# Substitutions in a minibinder against a DUF3077 protein

The target was a DUF3077 domain-containing protein from *Pseudomonas oleovorans*.

Target sequence: MSAVAKLKTAPVSSPAPDFRAHAEDGAALMLRSGRALAAAVGLIARNDMHRECEDGEDFLSPGDISGLMDAIHLIADQLVQHGEELTELMQLASPTAKE

Starting minibinder: SELFRVKLRILEDEIIIGLLKFHKGFIIVLLIVALINIQEDYENGGISPEEAEERKEDVIEQATEVIDELDELIEELEEEVEELEEEKEELEEQ

Predicted starting complex, target first:
């Protein structure tokens, strides 16, 4: 069950959403994701600069680059899932969803 | 290089700003759904008009408080980006 479905099917007298928990947990995820993405991109870009400037030697192995690209993909997938949850929540907020 | 570090820091902050703005939107939609659920409880006879108004005021206050905190964090990052953009321009002129 998605978070949106739980809100619509909650028992009568359910407590209001925990806005502070959602805000804090989500902000922490956003900060970690942004820092991780920037770090991964920075390493790949730095490797490209090193390769072109001096002796043409990479400091990242092909396996290192593959692992960094996999990490970027996983972070992007998680962010897409959060976007899908938002889209579902917006549908519940739409007047046409009631009809 | 120093220019590369500044550019990377700008990128990091811009990504985080965008993600926090997205998360603020998520909190706003949660508030809208909470307000809809309270209105439905009132319309179904589950709560009095006075209780419905009190609950709506409460969720608005709670959501506004955390949205303001997110806005403060975003503003701090936007100020940092402005400073970094000035530093970048200075380094590019060297």
């Amino acid at each position: 069950m998605s978070a949106v479905a739980k809100l619509k099917t909650a028992p009568v007298s359910s407590p209001a959403p925990d806005f502070r928990a959602h805000a804090e947990d989500g902000a922490a995820l956003m900060l970690r994701s942004g820092r991780a993405l920037a770090a991964a991109v920075g390493l790949i870009a730095r490797n490209d600069m090193h390769r072109e400037c001096e002796d043409g030697e990479d400091f990242l192995s092909p396996g290192d680059i593959s692992g960094l690209m996999d990490a970027i993909h996983l972070i992007a997938d998680q962010l897409v899932q959060h976007g899908e949850e938002l889209t579902e929540l917006m549908q519940l907020a739409s007047p046409t969803a009631k009809e | 290089s120093e220019l590369f570090r500044v550019k990377l820091r700008i990128l990091e902050d811009e990504i985080i700003i965008g993600l926090l703005k997205f998360h603020k939107g998520f909190i706003i939609v949660l508030l809208i759904v909470a307000l809809i659920n309270i209105q439905e409880d009132y319309e179904n006879g589950g709560i009095s008009p006075e209780e419905a108004e009190e609950r709506k005021e409460d969720v608005i206050e709670q959501a506004t408080e955390v949205i303001d905190e997110l806005d403060e964090l975003i503003e701090e990052l936007e100020e940092e980006v402005e400073e970094l953009e000035e530093e970048k321009e200075e380094l590019e002129e060297q």

All structures and outcomes here were computed, with a model's prediction of the interface standing in for any experiment.

## Round 1

The first substitution was aspartate in place of His23, a residue of binder helix 1 that lay against target Ala23 and Gly26 and hydrogen-bonded to the backbone of target His22 and Ala23. It was predicted to be tolerated, and the starting design remained the parent. Aspartate kept the Gly26 contact and bonded to the backbone of target Ala27 instead, perhaps compensating for the lost bonds.

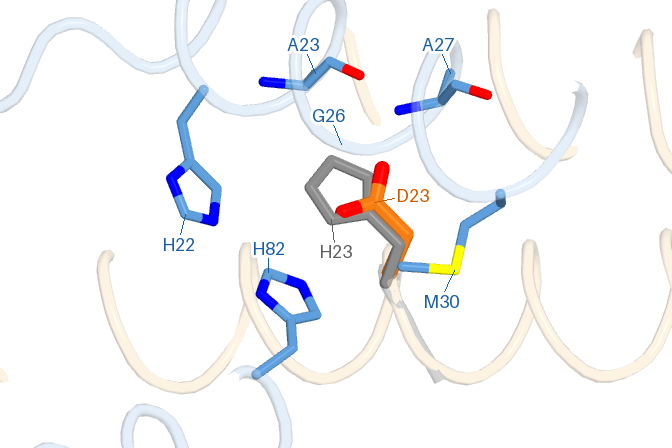
Aspartate in place of His23 near target His22, Ala23, Gly26 and Ala27, with the old side chain gray, the new one orange and target residues blue. Here and below, any dashes link polar atoms that lie close in one sampled model; the discussion ignores those that don't recur across predictions.

## Round 2

Glutamate went in place of Pro49, which had no lasting target contact from its position in binder helix 2. Computed binding went up, making this the new parent. Glutamate also stayed clear of the target, but binder Asp41 now touched target Ser13. The benefit was probably indirect, perhaps a local adjustment of the helix.

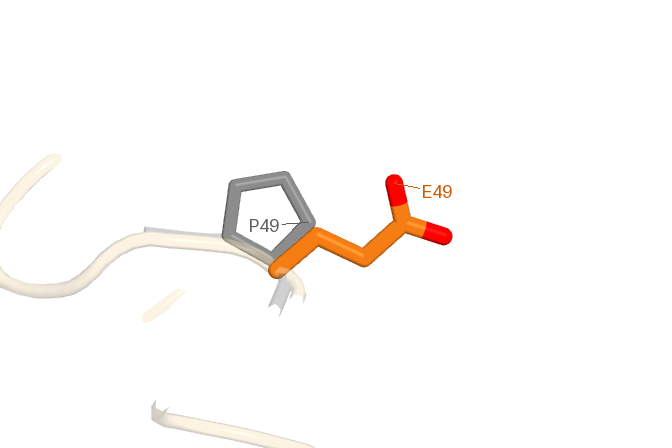
Glutamate in place of Pro49, with no target residue close enough to draw.

## Round 3

This round combined tryptophan in place of Phe4, valine in place of Phe22 and glutamine in place of Ala63. Phe4 had covered target Gly42, Ala45, Arg46 and Met49; Phe22 had met target His82, Gly83 and Leu86; Ala63 had touched target Phe19.

The variant was far less likely to bind, by the model, and was dropped. It could not be placed reliably on the target. Crowding at binder position 4 or 63, or a cavity at 22, could each have been responsible.

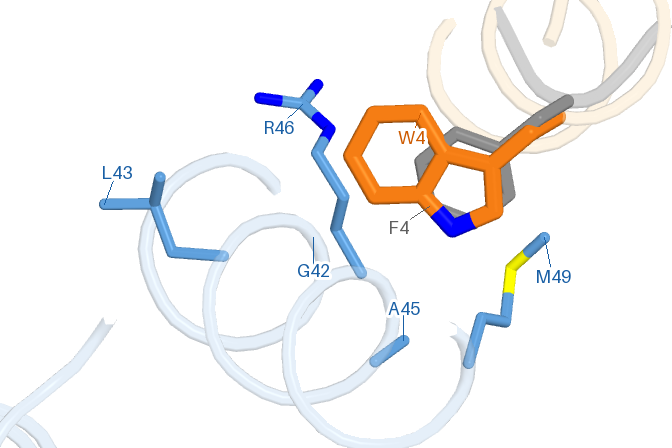
Tryptophan in place of Phe4, overlaid on the parent's pose beside target Gly42, Ala45, Arg46 and Met49.

## Round 4

Leucine was tried in place of Ile15, which rested on target Gly34 and Leu37. Computed binding fell sharply, and the parent was retained. The model found no dependable arrangement of the complex, and the contacts did not explain so large a response to a side chain of equal size.

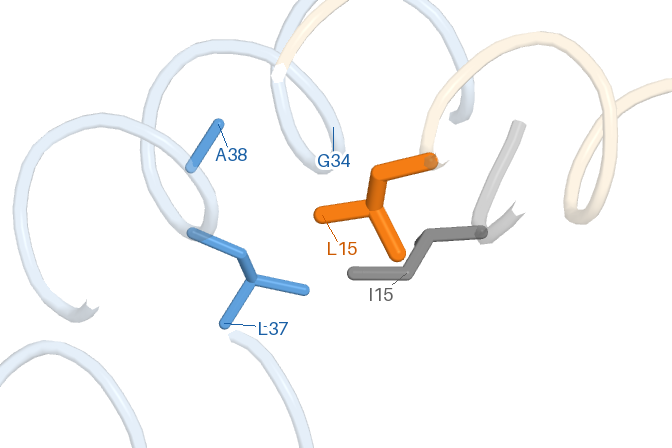
Leucine in place of Ile15, with target Gly34, Leu37 and Ala38.

## Round 5

Alanine in place of Val59 shortened a side chain of binder helix 2 that touched target Phe19. The substitution was predicted to be advantageous and was carried forward. Alanine only grazed the ring, so the gain may have come from easing a tight fit or from alanine's greater preference for helices.

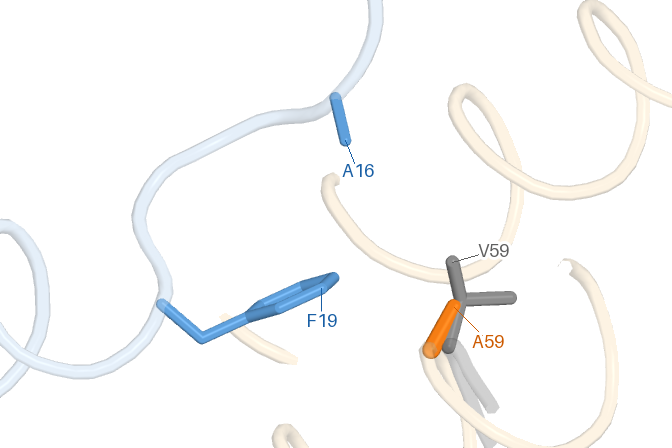
Alanine in place of Val59, beside target Ala16 and Phe19.

## Round 6

Next came asparagine in place of His23, the binder residue against target His22, Ala23 and Gly26. Computed binding went down, so the parent stood. Asparagine kept the Gly26 contact and just the backbone bond to Ala23. Binder Ala59 gained contact with target Phe19, while binder Ile15 and Leu20 lost target Gly34 and Met30, respectively. Polarity alone was an unlikely cause, since aspartate had been tolerated.

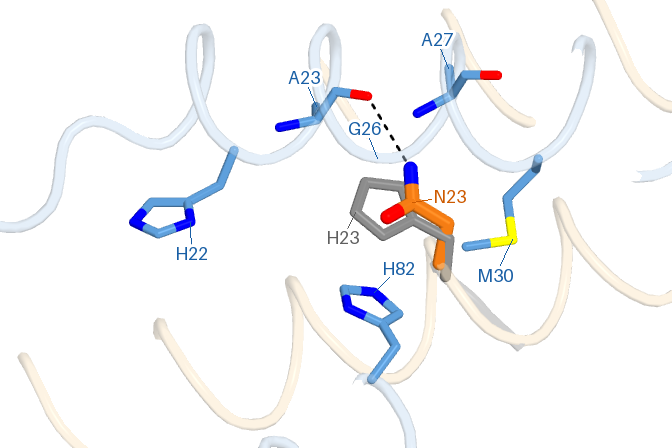
Asparagine in place of His23, near target His22, Ala23 and Gly26.

## Round 7

Glutamate in place of Phe26 removed a binder ring that lay across target Glu85, Leu86 and Leu89. This was predicted to be damaging and was not kept. Glutamate hydrogen-bonded to target His82 and still touched Leu86, but left Leu89, while binder Ile32 and Val33 lost target Ala93 and Leu92, respectively. The new bond apparently could not replace the ring's broad nonpolar cover.

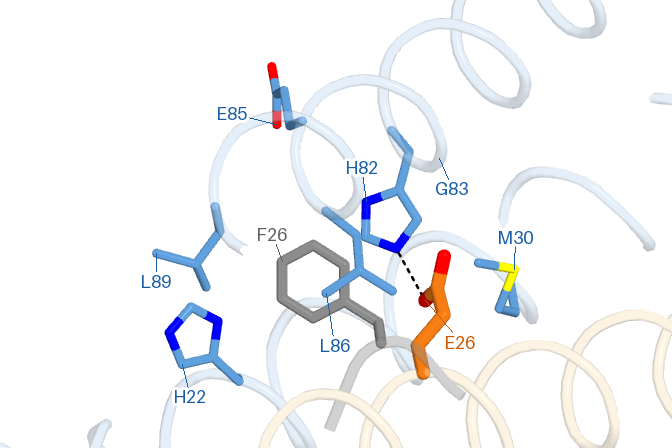
Glutamate in place of Phe26, with target His82, Glu85, Leu86 and Leu89.

## Round 8

The binder received glutamine in place of Leu30, serine in place of Val33 and histidine in place of Gln62. Leu30 had nestled among target Pro17, Phe19, His22 and Leu89, and Val33 against target Leu89, Leu92 and Ala93. Gln62 had only brushed target Phe19.

The model judged binding much less likely, and the variant was discarded. No trustworthy pose emerged. Putting polar groups into a largely hydrophobic patch was a plausible cause, although the substitutions were not tested separately.

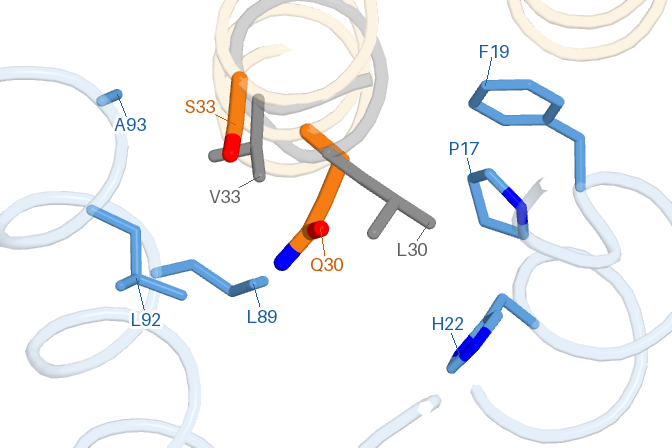
Glutamine in place of Leu30 and serine in place of Val33, overlaid on the parent's pose near target Pro17, Phe19, Leu89 and Ala93.

## Round 9

Asparagine in place of Phe22 was paired with valine in place of Ala34. The ring had sat on target His82, Gly83 and Leu86, and the alanine on target Pro17. The pair was predicted to be severely damaging, leaving the parent unchanged.

Asparagine scarcely reached His82 and Leu86. Valine touched both Pro17 and target Phe19, while binder Leu30 lost Pro17. Either the missing ring or crowding by valine could have accounted for the decline.

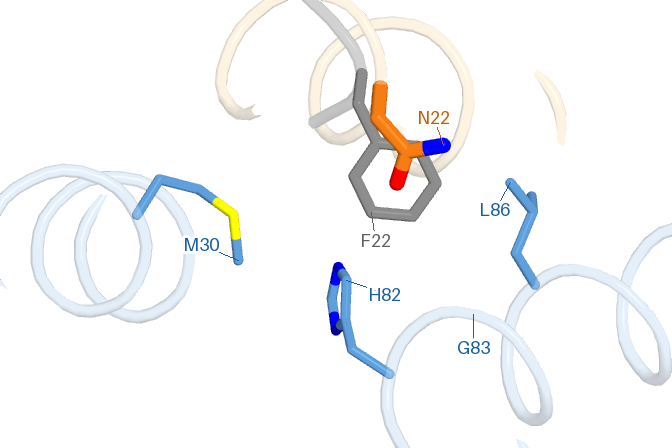
Asparagine in place of Phe22, near target His82, Gly83 and Leu86.

## Round 10

This variant carried arginine in place of Leu19, phenylalanine in place of Leu31 and valine in place of Ala34. Binder Leu19 had contacted target Met30 and Leu79, binder Leu31 target Phe19, and binder Ala34 target Pro17.

Computed binding dropped steeply, and none of these was kept. With the pose uncertain, the cause could only be guessed: a charge between hydrophobic residues, or too much bulk near target Pro17 and Phe19.

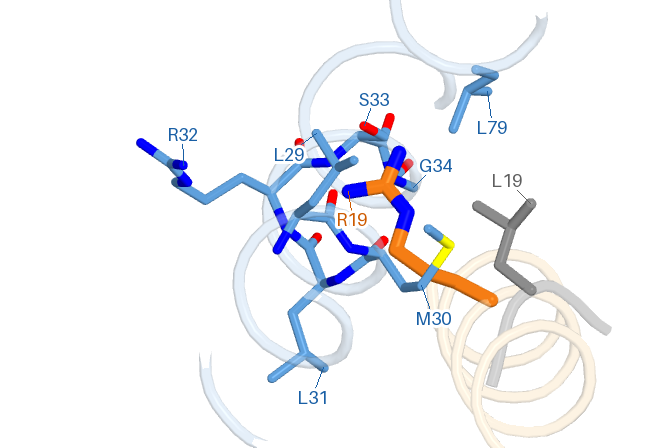
Arginine in place of Leu19, overlaid on the parent's pose near target Met30, Gly34 and Leu79.

## Round 11

Valine in place of His23, tyrosine in place of Phe26 and lysine in place of Glu76 were made together. His23 had bonded to the backbone of target His22 and Ala23, Phe26 had covered target Glu85, Leu86 and Leu89, and Glu76 had no stable target partner.

The set was predicted to be tolerated but was not adopted. Valine met target Gly26 and Met30, tyrosine touched target Ala3, His22, Leu86 and Leu89, and lysine remained uninvolved. Nonpolar contact may have made up for histidine's bonds.

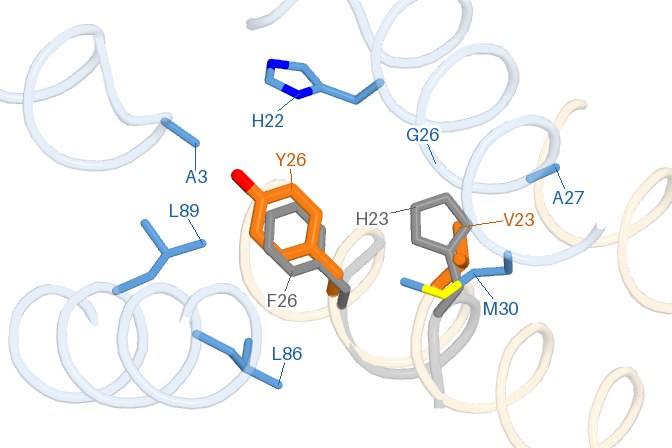
Valine in place of His23 and tyrosine in place of Phe26, with target His22, Gly26, Met30, Leu86 and Leu89.

## Round 12

Methionine was put in place of Phe26, the binder ring on target Glu85, Leu86 and Leu89. By the model, binding became far less likely, and the parent stayed. Methionine touched target His82 and Leu86 but missed Leu89, and binder Ile32 lost target Ala93. Glutamate had shown the same losses, suggesting that the site needed a ring's shape as well as hydrophobicity.

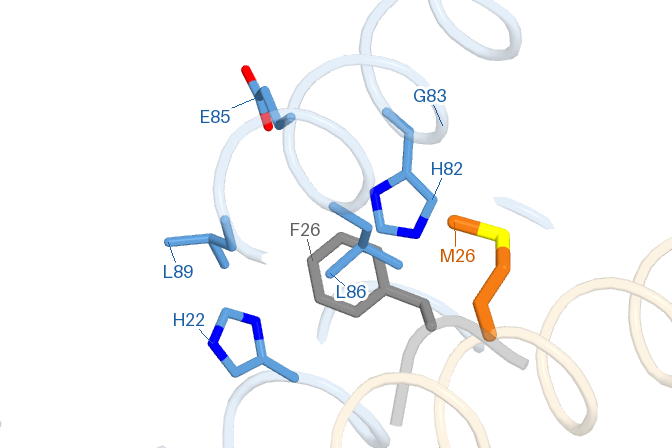
Methionine in place of Phe26, with target His82, Leu86 and Leu89.

## Round 13

Serine in place of Ile16 shrank a binder side chain lying on target Leu31 and Gly34. Computed binding held about level, and the parent was kept. Serine only skimmed those residues and target Met30. New contact between binder Leu11 and target Ala38, and a hydrogen bond from binder His23 to target His82, may have offset the loss.

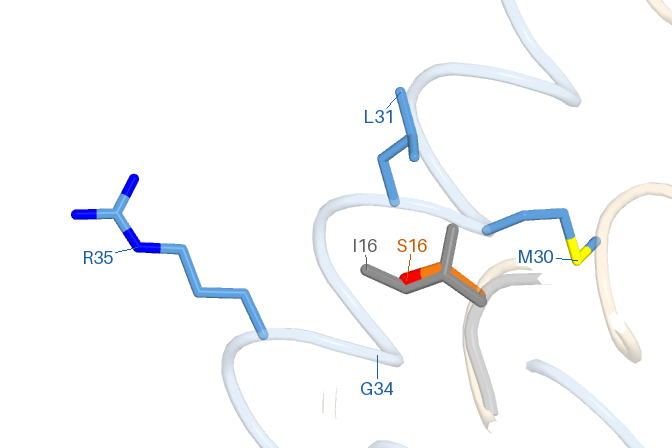
Serine in place of Ile16, near target Met30, Leu31 and Gly34.

## Round 14

The substitutions were phenylalanine in place of Leu11, aspartate in place of Gly25 and isoleucine in place of Gly46. Leu11 had just reached target Val41, and neither glycine had a lasting target contact. The model found this variant more likely to bind, and it became the parent.

Phenylalanine settled on target Ala38 and Val41, while aspartate brushed target Leu86. Isoleucine, in the binder's loop, met target Ser13, which also gained a hydrogen bond from binder Arg55. Binder Ile15 loosened from target Gly34. A broader interface probably helped, though no single substitution could be credited.

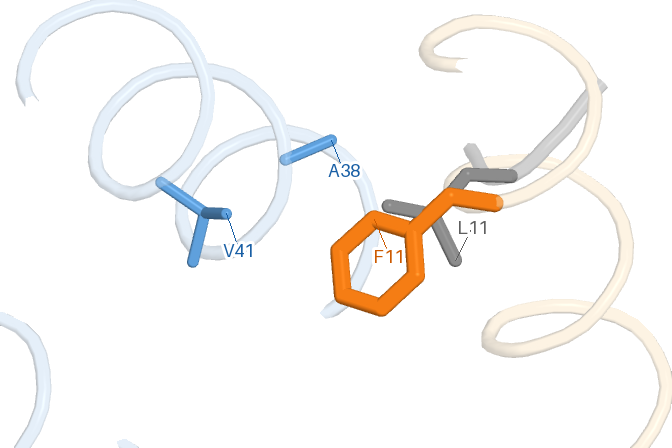
Phenylalanine in place of Leu11, beside target Ala38 and Val41.

## Round 15

Leucine in place of Ile15 was combined with valine in place of His23. Ile15 now only grazed target Gly34 and Leu37, while His23 still lay against target His22, Ala23 and Gly26. The pair was predicted to be advantageous and was carried forward.

Leucine made full contact with Gly34 and Leu37, and valine with Gly26 and target Met30. Binder Phe26 gained target His22 and binder Ala59 regained target Phe19, although binder Leu20 lost Met30. Given round 4, leucine's effect evidently depended on its surroundings, possibly including the new Phe11 or Val23.

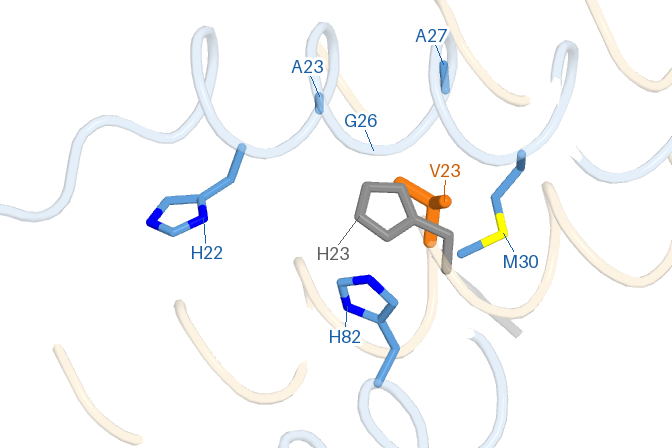
Valine in place of His23, with target Ala23, Gly26 and Met30.

## Round 16

Tyrosine was tried alone in place of Phe26, which now touched target His22, Leu86 and Leu89. Computed binding was essentially unchanged, and the parent remained. Tyrosine kept the same partners, consistent with the ring mattering and the hydroxyl adding little.

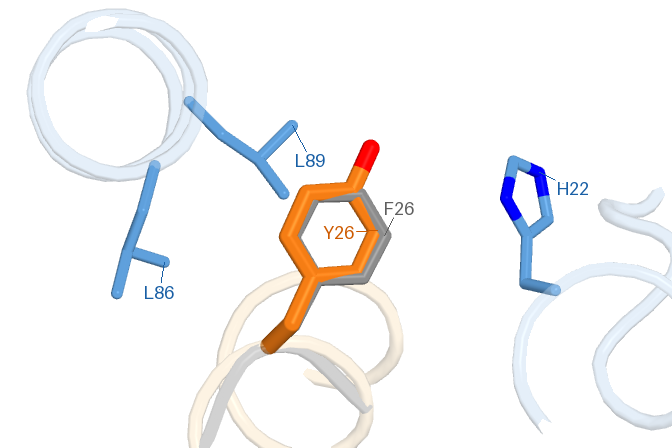
Tyrosine in place of Phe26, with target His22, Leu86 and Leu89.

## The final design

The best design came from round 15 and carried Phe11, Leu15, Val23, Asp25, Ile46, Glu49 and Ala59. It had a confidently modelled interface and was predicted to be far more likely to bind than the start.

Final sequence: SELFRVKLRIFEDELIIGLLKFVKDFIIVLLIVALINIQEDYENGIISEEEAEERKEDAIEQATEVIDELDELIEELEEEVEELEEEKEELEEQ

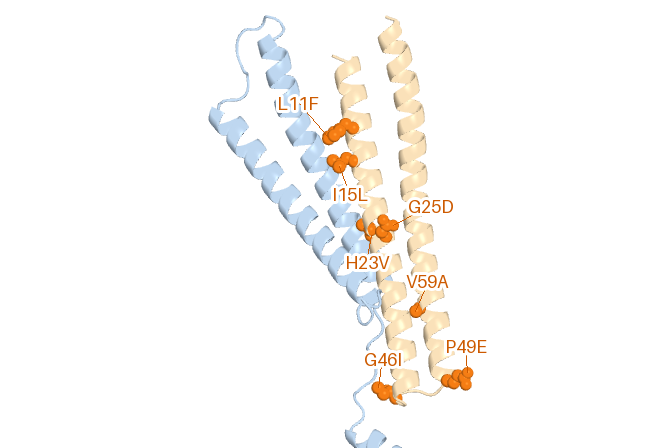
The final complex, with the target pale blue, the binder pale orange and side chains that differ from the start as orange spheres.

## What the predictions favored

The predictions favored a long hydrophobic face on binder helix 1. Binder Phe4, Phe11, Leu15 and Phe22 lay over the small target residues Gly42, Ala38, Gly34 and Gly83, respectively, and binder Leu19, Leu30 and Val33 met nonpolar patches around target Met30 and Leu89. The clearest requirement was an aromatic ring at binder position 26, against target Leu86 and Leu89.

Binder position 23 accepted histidine, aspartate or, in combinations, valine, and position 16 tolerated serine. In helix 2, alanine was preferred to valine at 59 beside target Phe19, and glutamate to proline at 49. Binder Glu65 and Glu69 formed salt bridges with target Arg20, though neither was varied.

The predictions argued against glutamate or methionine at binder position 26, asparagine at 23, and assuming that leucine at 15 would suit every parent. Polar residues at 19, 22, 30 or 33, valine at 22, and extra bulk at 4, 31, 34 or 63 also looked risky, but were tested only in combination.